Interviewer: The target is a DUF1330 domain-containing protein from Pseudomonadota, with this sequence: MKAYTIGQIDITDPAAYEAYRKEVMPTITAFGGKFIVRGGTLTKLEGDWPYARAVVIEFPSREAAEGWYRSPAYQKLLPLRLKASRGNFVIVDGAE

The starting minibinder is: HSENKTEKELEEIAKKEIEKLPKEEGKKYMYEFYAYLLEKAKNGEISLNRAKKAMMQVIEANQ

Folding the sequences together gives this model.
Amino acid sequence: MKAYTIGQIDITDPAAYEAYRKEVMPTITAFGGKFIVRGGTLTKLEGDWPYARAVVIEFPSREAAEGWYRSPAYQKLLPLRLKASRGNFVIVDGAE
Amino acid sequence: HSENKTEKELEEIAKKEIEKLPKEEGKKYMYEFYAYLLEKAKNGEISLNRAKKAMMQVIEANQ
Repeated sequence: MKAYTIGQIDITDPAAYEAYRKEVMPTITAFGGKFIVRGGTLTKLEGDWPYARAVVIEFPSREAAEGWYRSPAYQKLLPLRLKASRGNFVIVDGAE
Repeated sequence: HSENKTEKELEEIAKKEIEKLPKEEGKKYMYEFYAYLLEKAKNGEISLNRAKKAMMQVIEANQ
């Protein structure tokens, strides 16, 4: 069963965030992850959506997603993302 | 004939791939991560087949 990270992000330091973007991809692919949404145009339909950037990363399992997030390689990059942006980040199971 | 034999073969494949990683910190984490998956299976939190599949998915992604 696949799992997904879903992020709602407001980029507050674009240069620092771009540095994060360049470094994070190898950490994701090491756990079989791939971006399926990475900052595509967002249309607000209902509700309060204060954070304009959406990201979705597909992983082959919940265990892979959790392993990735906790990995030393990703954890070294996490402070840069947190300094360069604000928002929410979760792991959810896929439907099937 | 026993799941222990298949598990041992998987562990050997994982060790080979882990030792290819360039940094000792990454190797240490991957050993701990795979051991954690097998412990969850031993405790009944996930099936052994699920743990093995998750390990193989990550092993394959690192090749």

Designer: Every structure and binding effect here is predicted by computer rather than measured.

Interviewer: The starting design is our baseline. If the binder takes the substitution Gln57→Phe, what happens to binding?

Designer: Predicted binding decreases. Gln57, on the binder's third helix, rests against the target's Pro60. With phenylalanine there, the binder has no reliably predicted position on the target. Aromatic rings often pair well with proline, but this one may be too bulky for the site.

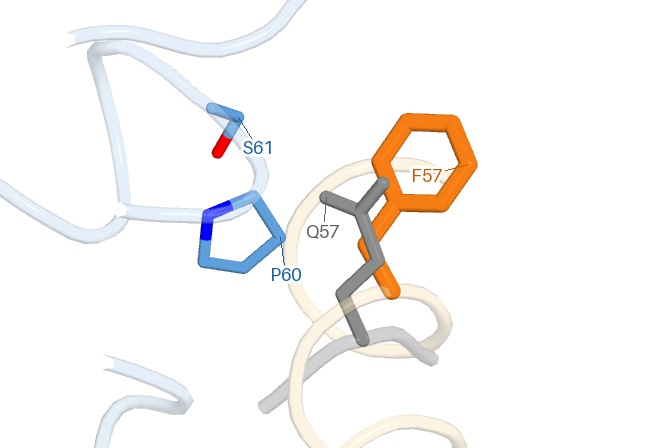
Gln57→Phe near target Pro60 and Ser61, with the old side chain in gray, the new one in orange and target residues in blue. Dashes in these pictures mark polar contacts in a single prediction; some don't hold up in repeat predictions, and the text doesn't count them.

Interviewer: Is the Gln57→Arg variant predicted to be the better binder?

Designer: No, it is predicted to be worse. Arginine is flexible and polar like glutamine, but longer and positively charged. The binder's placement is again uncertain, so I can only infer that the length or charge is a poor fit beside target Pro60. Gln57 stays.

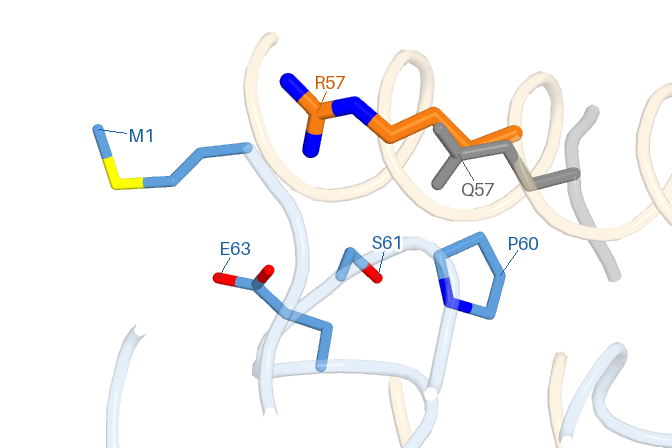
Gln57→Arg with target Met1, Pro60, Ser61 and Glu63.

Interviewer: Compare a variant carrying Phe33→Arg and Ala54→Gly with the baseline. Which binds more tightly?

Designer: The baseline does, by prediction. Phe33, on the binder's second helix, lies against target Phe31, Glu63 and Gly67, while Ala54 on the third only grazes target Ser61 and Glu63. The variant yields no dependable complex. Arginine may spoil the aromatic packing and glycine may loosen its helix, but the two effects can't be separated.

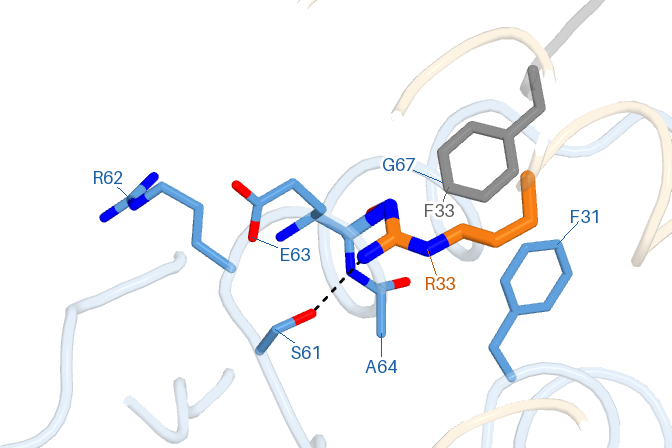
Phe33→Arg among target residues including Phe31, Glu63, Ala64 and Gly67.

Interviewer: Suppose Tyr36→Arg goes in. How does binding respond?

Designer: It is expected to weaken. Tyr36, on the second helix, just brushes the target's Arg70. Arginine would bring one positive charge near another, so repulsion is plausible, though the modelled complex is too uncertain to confirm it.

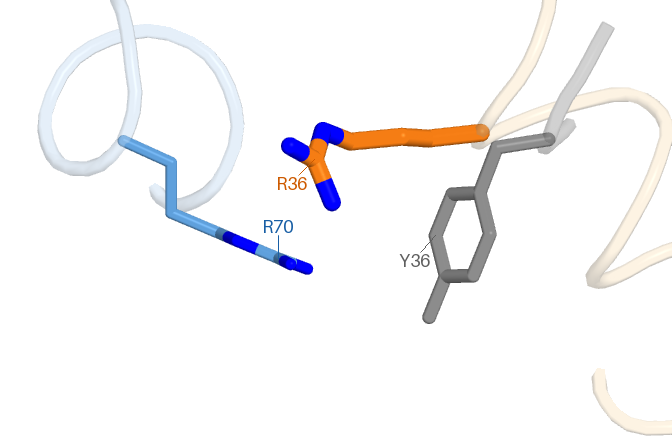
Tyr36→Arg beside target Arg70.

Interviewer: Does Tyr29→Ala make a better binder?

Designer: No, it is predicted to be comparable, so the baseline stands. Tyr29, on the second helix, leans on target Phe31, whereas alanine makes no lasting contact. Losing that contact at no clear cost suggests that tyrosine either adds little or has a drawback that cancels its benefit.

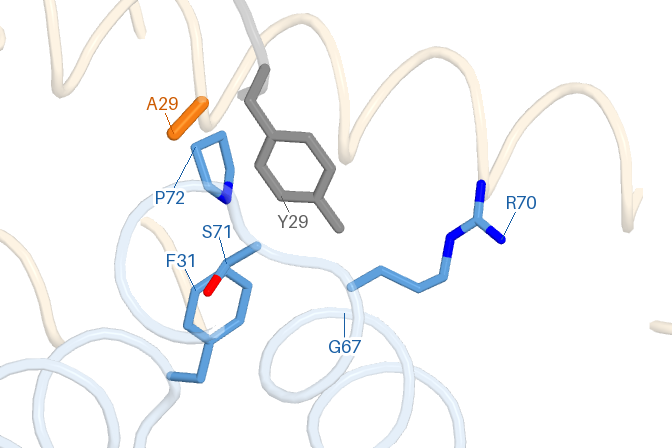
Tyr29→Ala with target Phe31, Gly67, Arg70, Ser71 and Pro72.

Interviewer: Between Tyr29→Val and the baseline, which holds the target more tightly?

Designer: The variant, by a large predicted margin, and it becomes the baseline. Valine keeps the contact with target Phe31 using a much smaller side chain. My inference is that tyrosine crowds the interface, alanine falls short, and valine reaches while letting the helix settle.

Other contacts fit that reading. In the new baseline, binder Tyr36 lies against target Glu66, Gly67 and Arg70, and binder Phe33 also reaches target Ala64. Binder Asn62 does lose its packing against target Ala30 at this step.

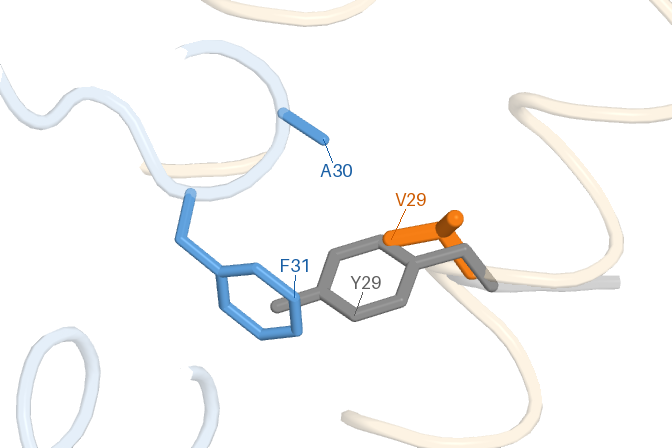
Tyr29→Val near target Ala30 and Phe31, with the old binder overlaid on the new pose.

Interviewer: What happens with Phe33→Leu and Ala54→Leu together?

Designer: Predicted binding drops sharply. In the baseline, binder Phe33 covers target Phe31, Glu63, Ala64 and Gly67, and binder Ala54 sits against that same Glu63. The variant has no convincing placement, although both positions stay hydrophobic. Leucine may be a poor replacement for a flat ring at 33, too large at 54, or both.

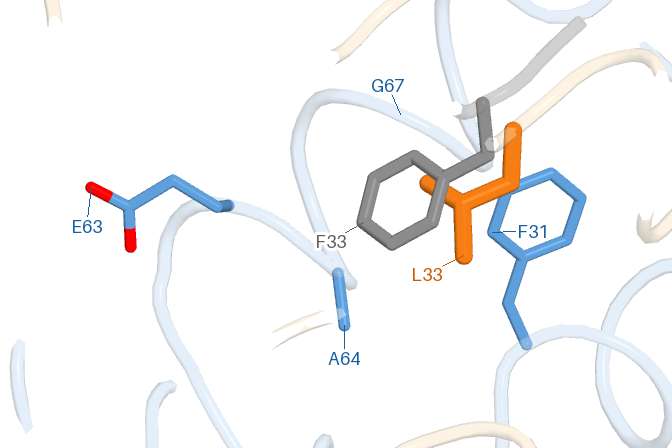
Phe33→Leu with target Phe31, Glu63, Ala64 and Gly67.

Interviewer: Is Tyr36→Phe predicted to improve on the baseline?

Designer: Yes, it is predicted to be better, and it is carried forward. Tyrosine hydrogen-bonds to target Glu66. Phenylalanine gives up that bond but keeps the ring against target Glu66, Gly67 and Arg70. The ring seems to be what matters, and the hydroxyl may cost more to pull out of water than its bond repays.

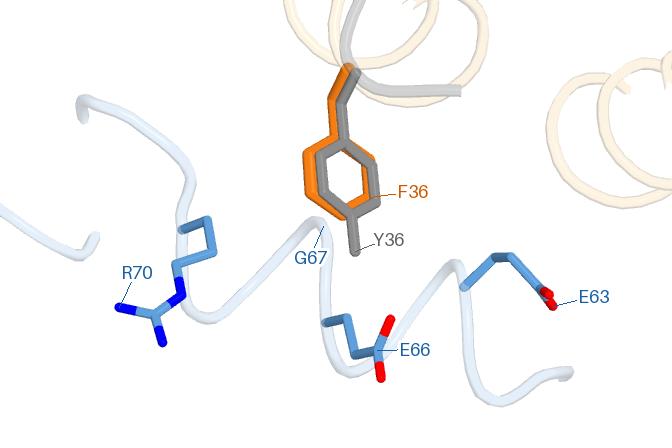
Tyr36→Phe with target Glu63, Glu66, Gly67 and Arg70.

Interviewer: Set Gln57→Glu against the baseline. Which binds more tightly?

Designer: The baseline is predicted to. Glutamine packs against target Pro60, while glutamate only skims Pro60 and its neighbour Ser61. The two side chains are nearly the same shape, which points to charge. Taken with phenylalanine and arginine, this suggests a preference for a neutral polar residue of moderate size.

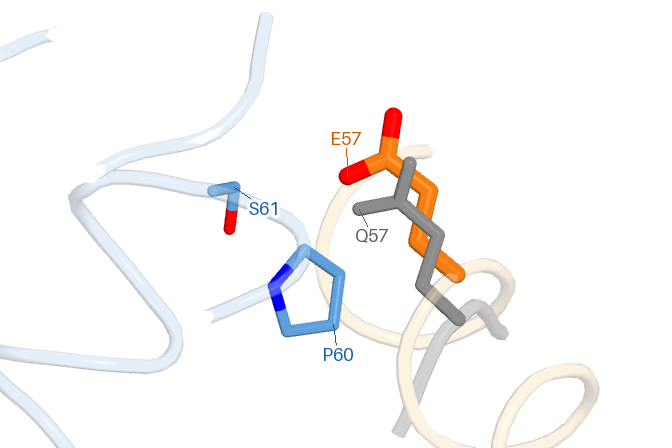
Gln57→Glu beside target Pro60 and Ser61.

Interviewer: If Phe36→Asn comes in with Leu37→His, what does binding do?

Designer: It falls steeply in the prediction. Binder Phe36 spans target Glu66, Gly67 and Arg70, and Leu37, next along the second helix, touches target Glu63. No trustworthy arrangement emerges for the variant. Even charged target residues have carbon stretches to pack against, and these more polar replacements probably cover them less well. Neither can be blamed alone.

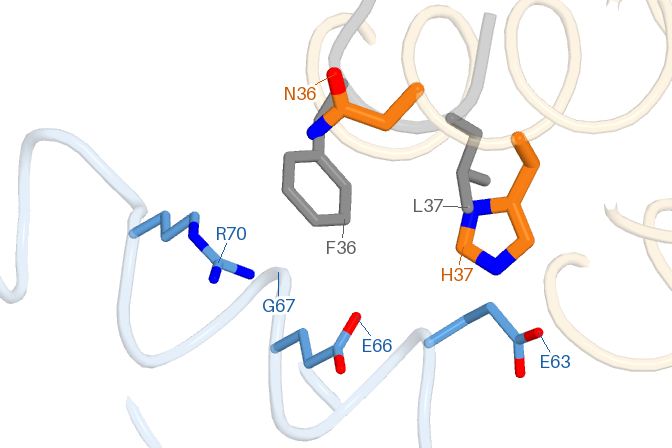
Phe36→Asn and Leu37→His with target Glu63, Glu66, Gly67 and Arg70.

Interviewer: Is a variant with Lys5→Ile and Gly26→Ile the better binder?

Designer: Yes, it is predicted to be better, and both substitutions join the baseline. The contacts don't explain it. Position 5 is in a binder loop and 26 is on the second helix, and neither steadily touches the target before or after. Binder Val58 even loses its contact with target Ala64. Replacing a flexible glycine might steady the helix, but neither substitution is tested alone.

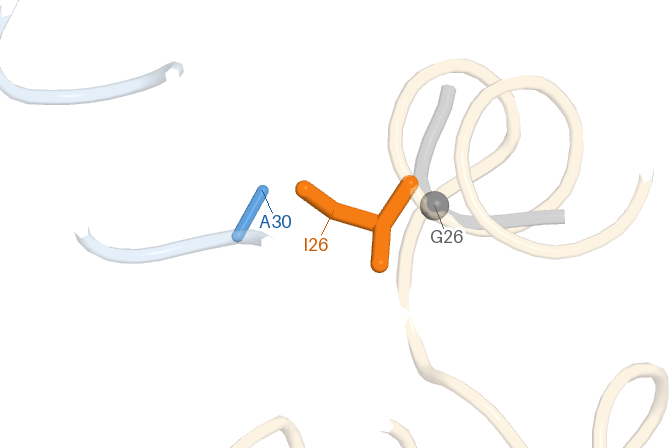
Gly26→Ile with target Ala30.

Interviewer: Which binds more tightly, Glu60→Arg or the baseline?

Designer: Neither; they look equivalent in the prediction, so Glu60 stays. This position on the binder's third helix makes no persistent target contact with either side chain, which may be why reversing its charge matters so little. Binder Val58 regains its contact with target Ala64, without evident benefit.

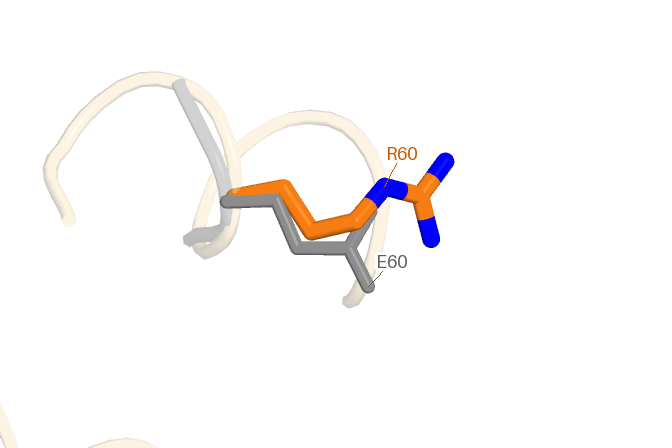
Glu60→Arg on the binder, with no target residue near enough to draw.

Interviewer: Take Leu37→Arg with Asn62→Glu. What happens to binding?

Designer: Computed binding decreases greatly. Binder Leu37 rests on target Glu63, while Asn62, at the end of the third helix, packs against target Ala30 and hydrogen-bonds to its backbone. The variant can't be placed with confidence. Glutamate lacks asparagine's hydrogen-bond donor, and arginine may disrupt leucine's packing despite the opposite charge nearby. Either could be responsible.

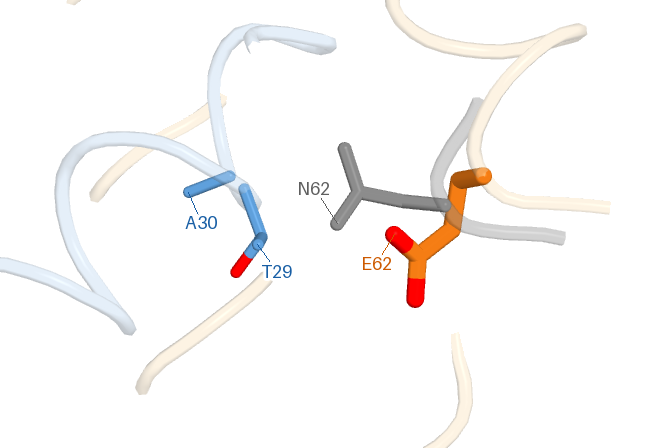
Asn62→Glu near target Thr29 and Ala30, with the variant overlaid on the earlier design's pose.

Interviewer: Do Glu32→Asp and Gln57→Arg together give a better binder?

Designer: No, the pair is predicted to be worse. Glu32, on the second helix, lies against target Pro72, which the shorter aspartate hardly reaches. Arg57 keeps the packing against target Pro60 and adds a hydrogen bond to its backbone, yet the design still loses ground. Arginine there also fares worse by itself in the starting design, so I wouldn't pin this on aspartate alone.

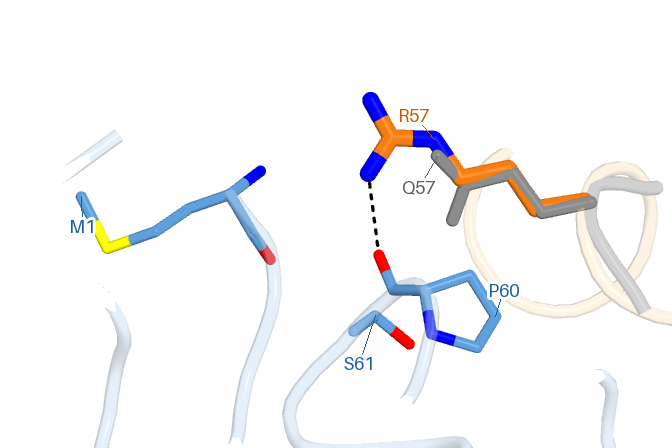
Gln57→Arg with target Met1, Pro60 and Ser61.

Interviewer: Compare Lys40→Met plus Arg50→Pro with the baseline. Which is tighter?

Designer: The baseline has the stronger predicted binding. Lys40, on the second helix, forms a salt bridge with target Glu66, and Arg50, on the third, packs against target Glu63 and forms one with it. Methionine touches Glu63 instead of Glu66, and proline makes no stable contact. Losing those charge pairs is a likely cause, though proline may also distort its helix.

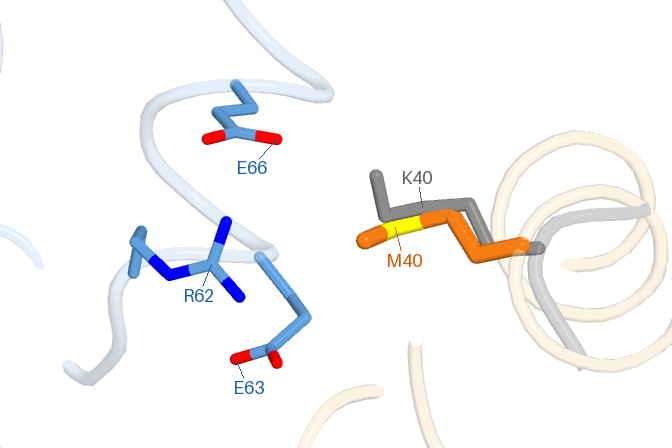
Lys40→Met with target Arg62, Glu63 and Glu66.

Interviewer: What does Phe33→Asp do to binding?

Designer: It causes a large predicted loss, with no well-defined complex. The ring covering target Phe31, Glu63, Ala64 and Gly67 gives way to a short acid, which probably both forfeits the packing and repels Glu63. As a single substitution, it shows that position 33 matters in itself.

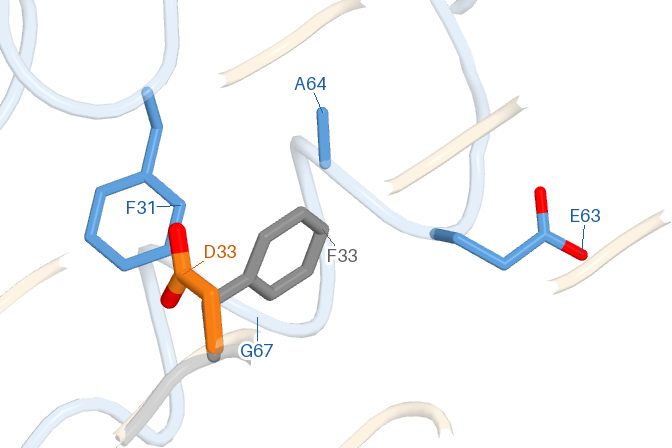
Phe33→Asp with target Phe31, Glu63, Ala64 and Gly67, the variant overlaid on the earlier design's pose.

Interviewer: Which design ranks highest overall?

Designer: The one carrying Lys5→Ile, Gly26→Ile, Tyr29→Val and Tyr36→Phe. It is predicted to bind far better than the start, with a confidently modelled interface. Its sequence is: HSENITEKELEEIAKKEIEKLPKEEIKKVMYEFYAFLLEKAKNGEISLNRAKKAMMQVIEANQ

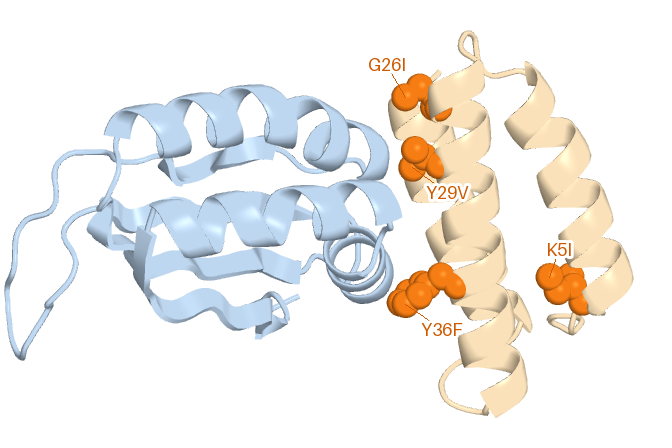
The whole final complex, with the target in pale blue, the binder in pale orange and side chains that differ from the start as orange spheres.

Interviewer: What does this target want from a binder?

Designer: The predictions favor a hydrophobic face on the binder's second helix. That means compact Val29 against target Phe31, an aromatic Phe33 across target Phe31, Glu63, Ala64 and Gly67, and Phe36, without a hydroxyl, along target Glu66, Gly67 and Arg70. On the third helix, they favor neutral, polar Gln57 against target Pro60.

With less certainty, because the evidence comes from paired substitutions, they favor positive Lys40 and Arg50 opposite target Glu66 and Glu63, with Leu37 and a small Ala54 around that Glu63. The same caution applies to binder Glu32 reaching target Pro72, binder Asn62 bonding to the backbone of target Ala30, and the binder's isoleucines at 5 and 26.

They disfavor charge on the hydrophobic face, especially an acid at 33, as well as bulk or charge at 57 and, more tentatively, glycine or proline within the helices. On this target, how well a side chain fits appears to be a better guide than whether it adds a hydrogen bond.